Student: How does a small protein grip a site that mixes exposed hydrophobic side chains, a loop offering backbone hydrogen bonds, and positive charges? That is the problem on Maturase K from Rotaria, or possibly one domain of it.

The target sequence is: MNRNARKLELNMALRVLPIFNPLNDYHIYHINQSTSSILLHNLIEQSRKTTRFTIDTEDDYYTRRPALIQIEFIQCQSIVLLIEVHHLPQATSVIFWLIRSLVKIILNLSNCIYSWGNGENELNKFISCGLFSSKQLKQINNIDIQKLF

The starting minibinder, 80 residues long, is: MRRLDDRKFYVVFQDDDGELRVRKATPEENAIARRLLSLDGDAGYSYRKDGRQYAVIPEEFADPEDFDDDDDFVNIQVDQ

Modelled complex:
């Protein structure tokens, strides 16, 4: 069974729990150099109200380098962030710092970070993108869903 | 704690070697940033000088702990 099939199975299992409603629409946002500051401010506000998130990562198909961080807000109306690490703005842009602020709020140790596998190891591949530090990764409250089954 | 109108700003820029650096905002940069925050609620601004870009950001976005970890300040890969 490949990783995508198990990821789909996990996502479906989470959606049948009483907290999730698979019939509601959810919002997918691409987070990159073109993302508006208004959206990022709204996402930051929403992230302060949410304490449970899922995290997954993907490599670029051709280069096999780390390319995408996926974050889902576990709440009634789901939000999914697709952080495109190769299309982030430069750190000389305010948008970069808004994205970094959003990610740091999500990864705060007071939140629960669900992942399929060790979430710290998954995110460690992305340190060079500058959205979080190794010190912060060591402090995340990661819950490996694979170990619950 | 509540934010006060005396919020301070930092400036992120690239030095001549291409390394990202942070400095405190000048009084003029602080005044511009505070004005923009009061008008539009923006968390900062960017400007260009001599072909280089500068980001003026709130102090809380530039966590001092990230700079004190002996890691280089954000090593952003420049795409092609």
């Amino acid at each position: 069974m490949n990783r995508n099939a198990r990821k789909l199975e996990l996502n479906m299992a989470l959606r049948v729990l009483p907290i999730f409603n698979p019939l509601n629409d959810y919002h997918i946002y691409h987070i990159n150099q073109s993302t508006s500051s208004i959206l990022l401010h709204n996402l930051i506000e929403q992230s302060r109200k949410t304490t449970r998130f899922t995290i997954d990562t993907e490599d670029d198909y051709y280069t096999r380098r780390p390319a995408l961080i996926q974050i889902e807000f576990i709440q009634c109306q789901s939000i999914v962030l697709l952080i495109e690490v190769h299309h982030l703005p430069q750190a000389t842009s305010v948008i970069f710092w808004l994205i970094r602020s959003l990610v740091k709020i999500i990864l705060n140790l007071s939140n629960c970070i669900y992942s399929w596998g060790n979430g710290e190891n998954e995110l460690n591949k992305f340190i060079s993108c500058g959205l979080f530090s190794s010190k912060q990764l060591k402090q995340i409250n990661n819950i490996d869903i694979q170990k619950l089954f | 704690m509540r934010r006060l109108d005396d919020r301070k700003f930092y400036v992120v820029f690239q030095d001549d070697d291409g390394e990202l650096r942070v400095r405190k905002a000048t009084p003029e940069e602080n005044a511009i940033a505070r004005r923009l925050l009061s008008l539009d609620g923006d968390a900062g601004y960017s400007y260009r000088k001599d072909g280089r870009q500068y980001a003026v950001i709130p102090e809380e976005f530039a966590d001092p702990e990230d700079f004190d970890d002996d890691d280089d300040f954000v090593n952003i890969q420049v795409d092609q």

Tutor: Burying hydrophobic surface helps, provided the polar groups buried with it find partners. Every structure and outcome here is a computed prediction, not a measurement. Each step mutates the reference, the best binder so far, and the contacts we follow are with target residues.

Student: The first step is Gln53Asn with Phe61Tyr. Binder Gln53 lies against target Thr92 and hydrogen-bonds to its backbone, while Phe61, in a loop, covers Trp97, Leu98 and Ser101. What happens?

Tutor: The modelled interface is essentially unchanged, so the reference stays. Tyrosine covers the same patch, and the shorter asparagine still touches Thr92 but loses the hydrogen bond, which appears dispensable here.

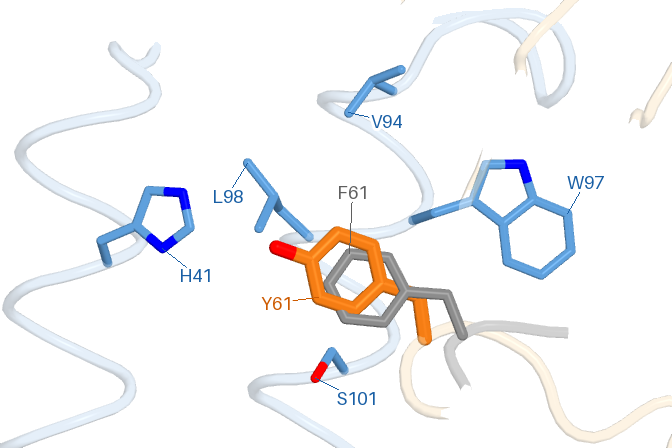
Phe61Tyr near target Trp97, Leu98 and Ser101, with the old side chain gray, the new one orange and target residues blue. Dashes in these pictures mark polar contacts in a single prediction; a bond that most other predictions lack is treated as absent in the text.

Student: Next come Phe13Ala, Phe61Leu, Glu65Arg and Val74Ala. Phe61 sits on that patch, Phe13 grazes target Thr92, Glu65 pairs with Lys135, and Val74 has no lasting contact.

Tutor: Again the modelled interface holds level. Leu61 keeps Trp97 and Leu98, but the Ser101 contact and the Lys135 salt bridge go. The binder shifts and its Phe67 reaches Trp97, perhaps compensating.

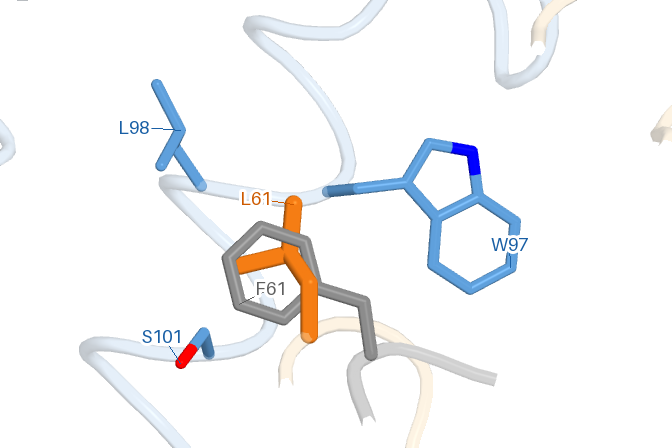
Phe61Leu beside target Trp97, Leu98 and Ser101.

Student: What about Gln53Tyr, Ala55Pro and Asp69Glu? In the fourth strand, Gln53 bonds to target Thr92 and Ala55 rests on Thr92 and Ser93. Asp69 has no regular partner.

Tutor: The modelled interface deteriorates, and the binder has no reliable placement. Proline lacks a backbone NH and may disrupt the strand, though the bulky tyrosine could also contribute.

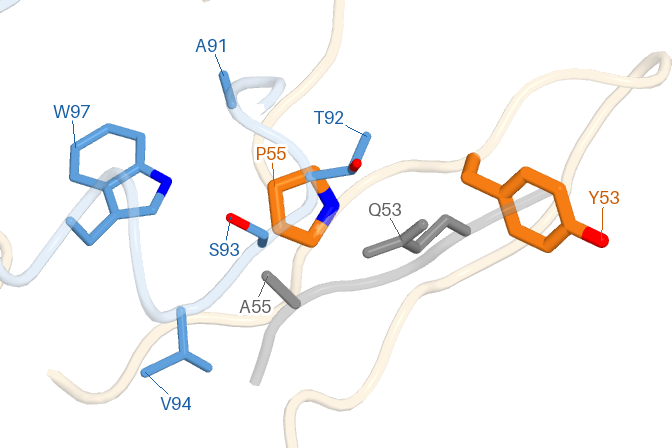
Ala55Pro and Gln53Tyr near target Thr92, Ser93 and Val94.

Student: And Ile57Met with Asp79Glu? Ile57, on the same strand, leans on target Trp97, while Asp79 makes no consistent contact.

Tutor: This pair makes the modelled interface deteriorate, leaving the binder's position uncertain. Branched isoleucine suits a strand and may present a firmer surface to the tryptophan than flexible methionine, but neither mutation is isolated.

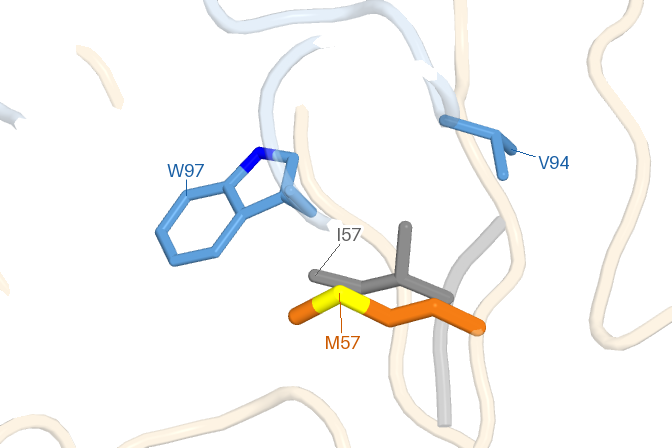
Ile57Met with target Val94 and Trp97.

Student: Now Tyr45Pro and Ile76Val. Tyr45, in the third strand, only brushes target Val94, and Ile76 touches nothing consistently.

Tutor: The modelled interface deteriorates, with no dependable arrangement predicted. The old contacts explain little. Proline may distort the strand beside binder Ser46, which hydrogen-bonds to the backbone of Val94.

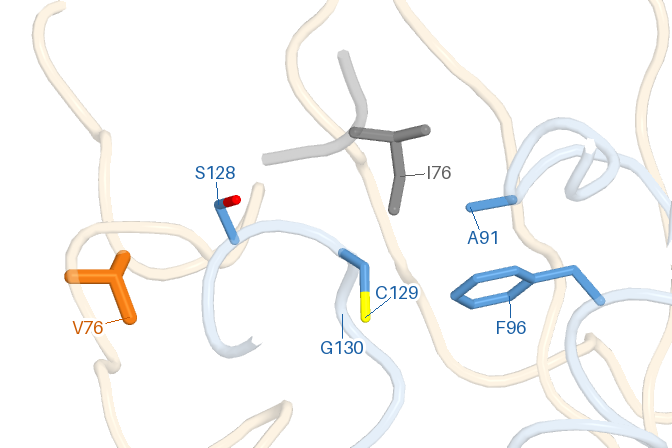
Ile76Val laid onto the earlier design's pose, near target Phe96 and Gly130.

Student: How do Ala55Lys and Asn75Gln fare? Ala55 nestles against target Thr92 and Ser93, and Asn75 has no settled partner.

Tutor: With these, the modelled interface deteriorates and the docking becomes uncertain. A long, charged lysine probably fits poorly where a methyl group sat. Both replacements of Ala55 fit a need for a small, strand-compatible residue, though neither comes alone.

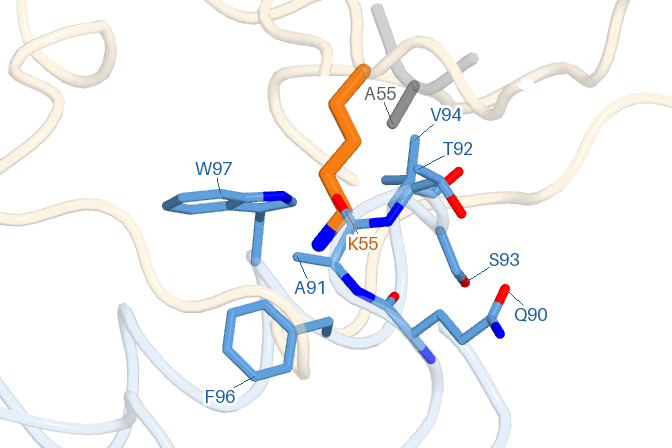
Ala55Lys laid onto the earlier design's pose, near target Thr92, Ser93 and Val94.

Student: Then Gln14Lys and Ser46Asp. Gln14, in the first strand, skims target Thr92, and Ser46 bonds to the Val94 backbone.

Tutor: The modelled interface improves, and both mutations enter the reference. Asp46 keeps the hydrogen bond and adds packing against Ser93 and Val94, while Lys14 only grazes Gln90 and Thr92. Binder Asp79 also gains a backbone bond with Ser128. A closer fit at 46 is plausible, but the credit is shared.

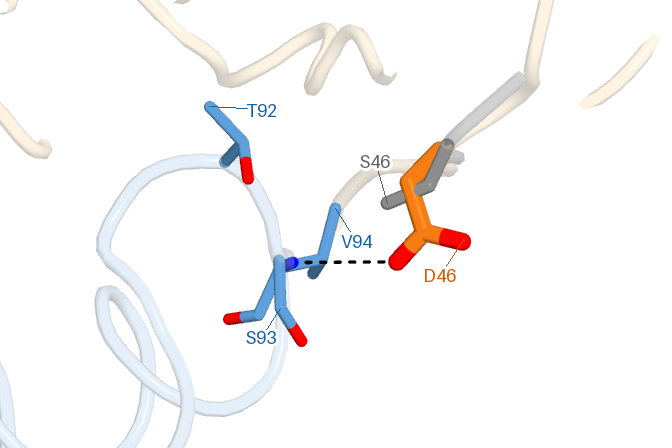
Ser46Asp alongside target Thr92, Ser93 and Val94.

Student: What follows from Ile57Phe and Gln80Leu? Ile57 touches target Trp97, and the terminal Gln80 lies against Gln90.

Tutor: The modelled interface deteriorates. Phe57 still meets Trp97, but Leu80 loses its contact and the binder moves. Despite new packing elsewhere, binder Phe61 leaves Trp97, and the hydrogen bonds from Gln53 and Asp79 go. The ring may be too bulky for this spot.

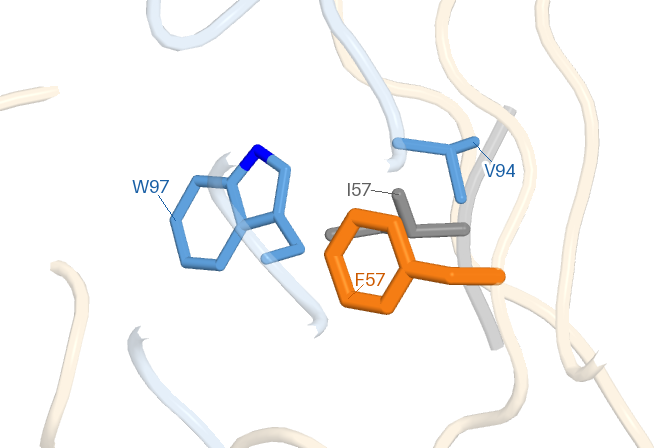
Ile57Phe next to target Val94 and Trp97.

Student: Consider Lys14His and Asp42Arg. Lys14 lightly touches target Gln90 and Thr92, while Asp42, in a loop, hydrogen-bonds to Ser37 and His41.

Tutor: Here the modelled interface improves, giving a new reference. His14 settles on Thr92. Arg42 gives up the hydrogen bonds, but the backbone of binder Ala43 now bonds to His41, and Val12 reaches Ala91. The compact ring may fit the target loop better than lysine, though either mutation could be responsible.

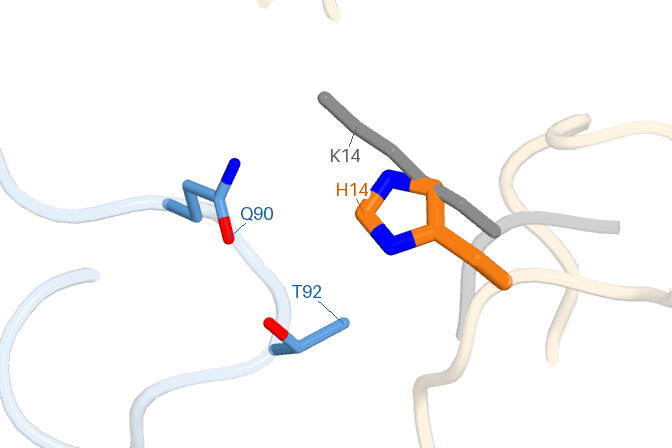
Lys14His with target Gln90 and Thr92.

Student: Phe61Tyr returns, this time with Phe73Glu. Phe61 covers target Trp97, Leu98 and Ser101, and Phe73 has no stable contact.

Tutor: The modelled interface deteriorates. Tyr61 keeps Leu98 and Ser101 but loses Trp97, and binder His14 slips off Thr92. Since tyrosine is tolerated in the first step, the cause may be Glu73 or the altered background.

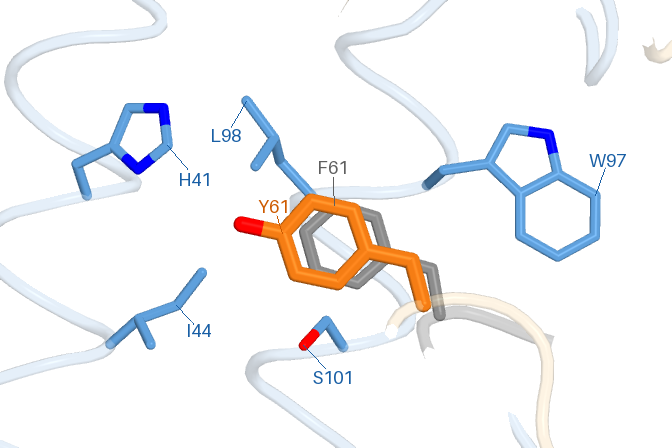
Phe61Tyr among target His41, Trp97, Leu98 and Ser101.

Student: What of Val12Ile and Gln53Ser? Val12, in the first strand, spans target Ala91 and Trp97, and Gln53 both packs against and bonds to Thr92.

Tutor: Together they make the modelled interface deteriorate. Ile12 retains only Trp97, Ser53 hardly reaches Thr92, and the binder shifts. Loosening the hold on this target loop from both positions probably outweighs the contacts gained elsewhere.

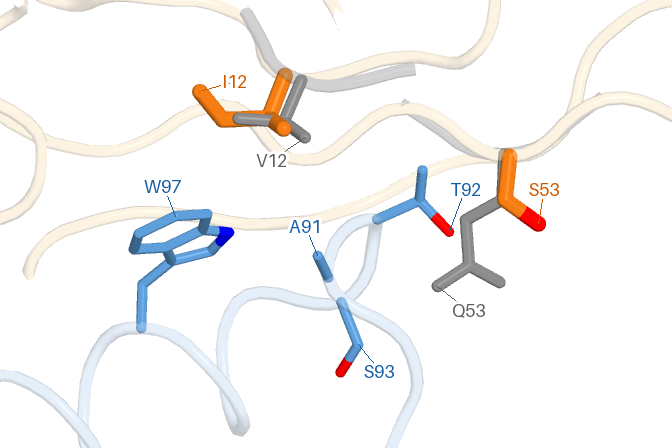
Val12Ile and Gln53Ser near target Ala91, Thr92 and Trp97.

Student: Next are Phe13Tyr, Val56Ala and Phe61Arg. Phe13 and Val56 just brush target Thr92 and Val94, respectively, while Phe61 occupies the patch around Leu98.

Tutor: The modelled interface deteriorates sharply, and no convincing placement emerges. Arginine would put charge on a largely hydrophobic patch near target Lys104. Trimming Val56 might also destabilize the binder's sheet.

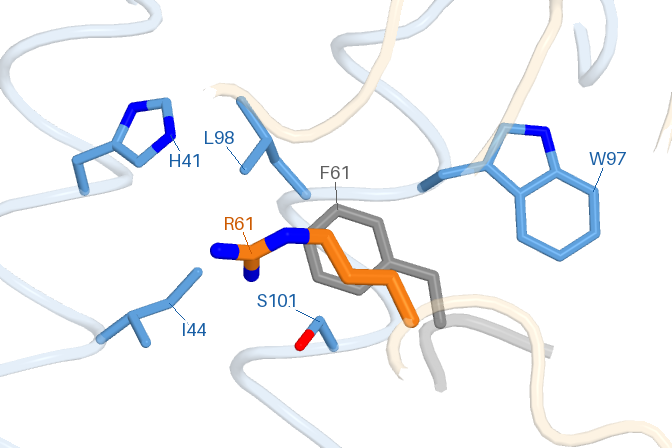
Phe61Arg near target Trp97, Leu98 and Ser101.

Student: And Arg42Asp with Asp46Thr? Arg42 grazes target His41, and Asp46 bonds to the Val94 backbone.

Tutor: The modelled interface deteriorates. Thr46 keeps that bond, but Asp42 does not recover its former ones, and the binder shifts, taking its Asp79 off Ser128. Serine, aspartate and threonine all bond to Val94, so that bond alone cannot explain their differing outcomes.

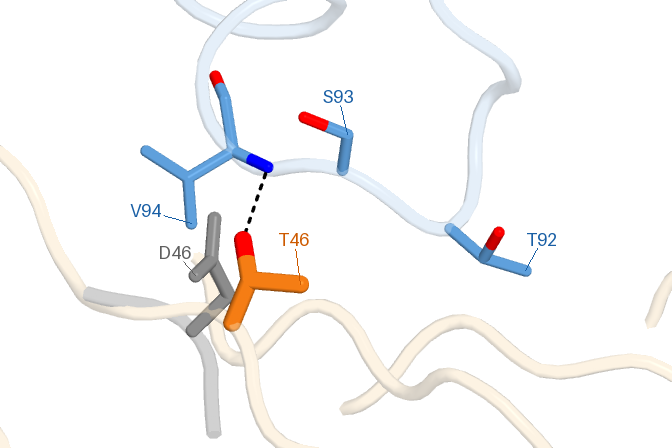
Asp46Thr beside target Thr92, Ser93 and Val94.

Student: How about Val12Leu and Tyr45Ile? Val12 contacts target Ala91 and Trp97, while Tyr45 has only a glancing contact with Val94.

Tutor: This time the modelled interface deteriorates greatly. Leu12 keeps just Trp97, and Ile45 still skims Val94. As the binder moves, it gains some packing but loses the bond from Ala43 to target His41 and the contact from Phe61 to Ser101. Leucine may alter the fit, or Tyr45 may support the binder's own fold.

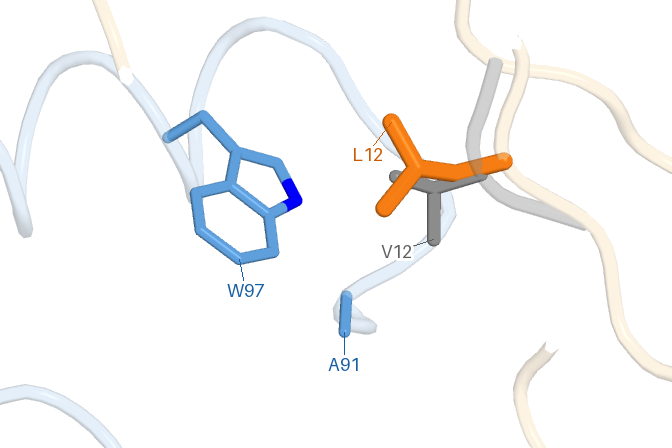
Val12Leu with target Ala91 and Trp97.

Student: Now Val22Leu, Ala62Ile and Gln80Asn. Val22 has no persistent contact, Ala62 grazes target Trp97 and Lys104, and Gln80 lies on Gln90 and bonds to the Ala91 backbone.

Tutor: The modelled interface improves, so all three carry forward. Leu22 and Ile62 make no regular contact, and Asn80 merely brushes Leu88 and Gln90. Binder Ile76 does gain packing on Arg100, but the contacts do not really explain the result.

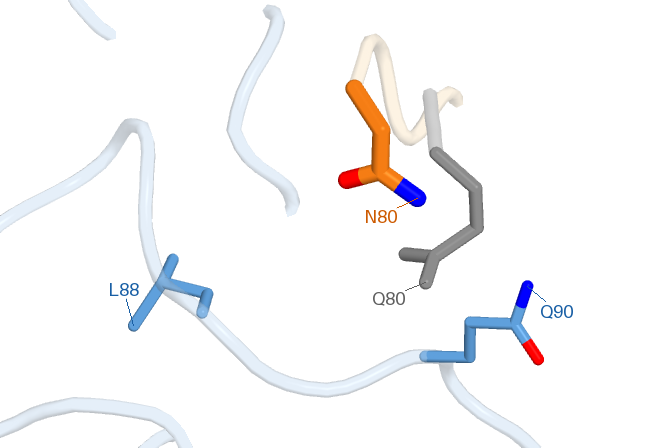
Gln80Asn near target Leu88 and Gln90, with the old binder laid onto the new pose.

Student: What do Leu4Val and Val78Leu do? Leu4, in the first helix, has no sustained contact, and Val78, in the tail, rests on target Phe96.

Tutor: They leave the modelled interface about the same, and neither is kept. Leu78 extends to Gly130 as well as Phe96, but binder Ile76 leaves Arg100 and Asp79 loses its backbone bond with Ser128. Gain and loss may cancel.

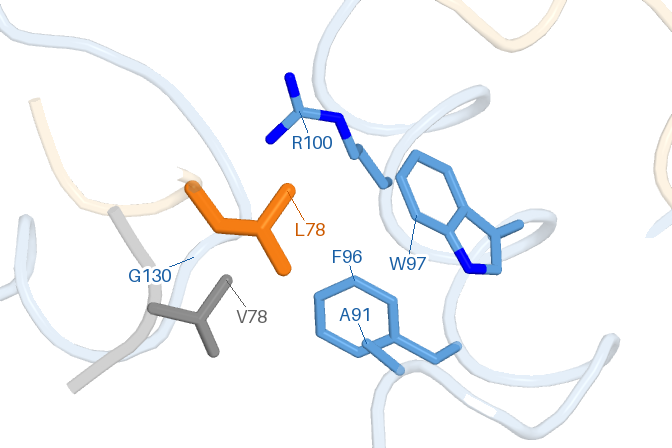
Val78Leu near target Phe96 and Gly130, with the old binder laid onto the new pose.

Student: Take Pro58Ala, Phe61Tyr, Asp66Phe and Val78Leu. Pro58 has no fixed partner, Phe61 covers target Trp97, Leu98 and Ser101, Asp66 forms a salt bridge with Arg100, and Val78 touches Phe96.

Tutor: The modelled interface improves, and this becomes the reference. Phe66 trades the salt bridge for packing on Trp97. Tyr61 lies on His41 and Leu98, with its backbone bonding to Ser101. Leu78 contacts Phe96, Trp97, Arg100 and Gly130, and its backbone bonds to Arg100. Ala58 makes no lasting contact. Binder Asp79 gains Ile127 and Ser134, while Val12 leaves Ala91, and Ala43 and Ala55 lose hydrogen bonds. Tyr61 and Leu78 bring no gain in earlier combinations, so the benefit probably depends on their partners, perhaps Phe66 covering the tryptophan that Tyr61 leaves.

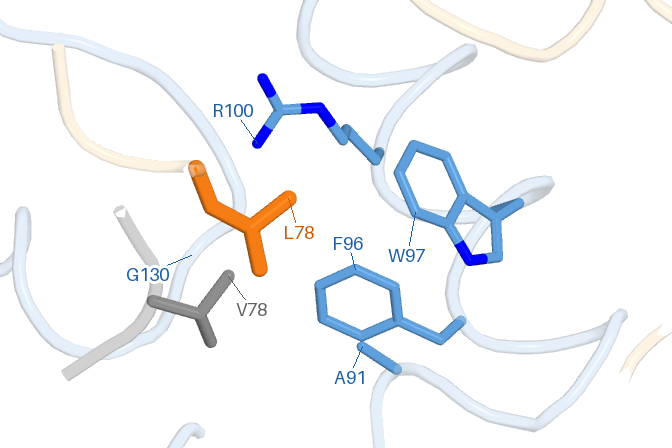
Val78Leu among target Phe96, Trp97, Arg100 and Gly130, with the old binder laid onto the new pose.

Student: And Val12Ile with Arg42Leu? Val12 now rests only on target Trp97, and Arg42 brushes His41.

Tutor: The modelled interface changes little, so the reference stands. Ile12 keeps Trp97, and Leu42 grazes Ser37. Isoleucine may be tolerated now because there is no Ala91 contact to lose, or because binder Gln53 is intact.

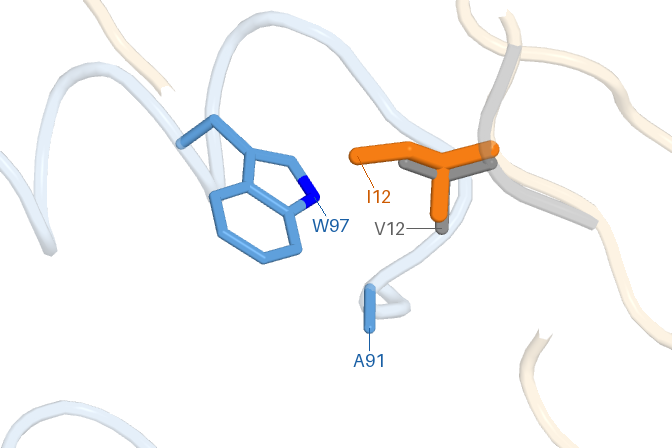
Val12Ile beside target Ala91 and Trp97.

Student: Which design is best overall?

Tutor: The one from the step that introduces Phe66. Its modelled interface improves greatly on the start and is confidently predicted.

Its sequence is: MRRLDDRKFYVVFHDDDGELRLRKATPEENAIARRLLSLDGRAGYDYRKDGRQYAVIAEEYIDPEFFDDDDDFVNIQLDN

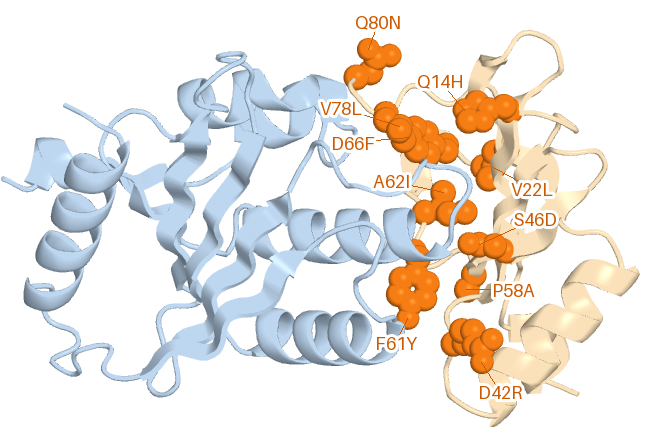
The final complex, with the target pale blue, the binder pale orange and side chains that differ from the start as orange spheres.

Student: So what does this target want from a binder?

Tutor: The predictions favor hydrophobic cover around target Trp97, supplied in the final binder by Val12, Ile57, Ile62, Phe66 and Leu78, the last also reaching Phe96. Binder position 61 suits an aromatic or leucine side chain against target Leu98.

Along target Ala91 to Val94, they favor a close fit with polar partners for the backbone. Binder Leu20 meets Ala91, His14 and Gln53 meet Thr92, the small Ala55 lies close against the target, and Asp46 bonds to Val94. Binder Asp63 pairs with target Arg100 and Lys104, while the original salt bridges from positions 65 and 66 appear expendable.

The predictions disfavor designs with proline at binder positions 45 or 55, lysine at 55, arginine at 61, leucine at 12, or methionine or phenylalanine at 57. Each arrives with other mutations, so these are tentative cautions, and whether any design really binds remains unknown.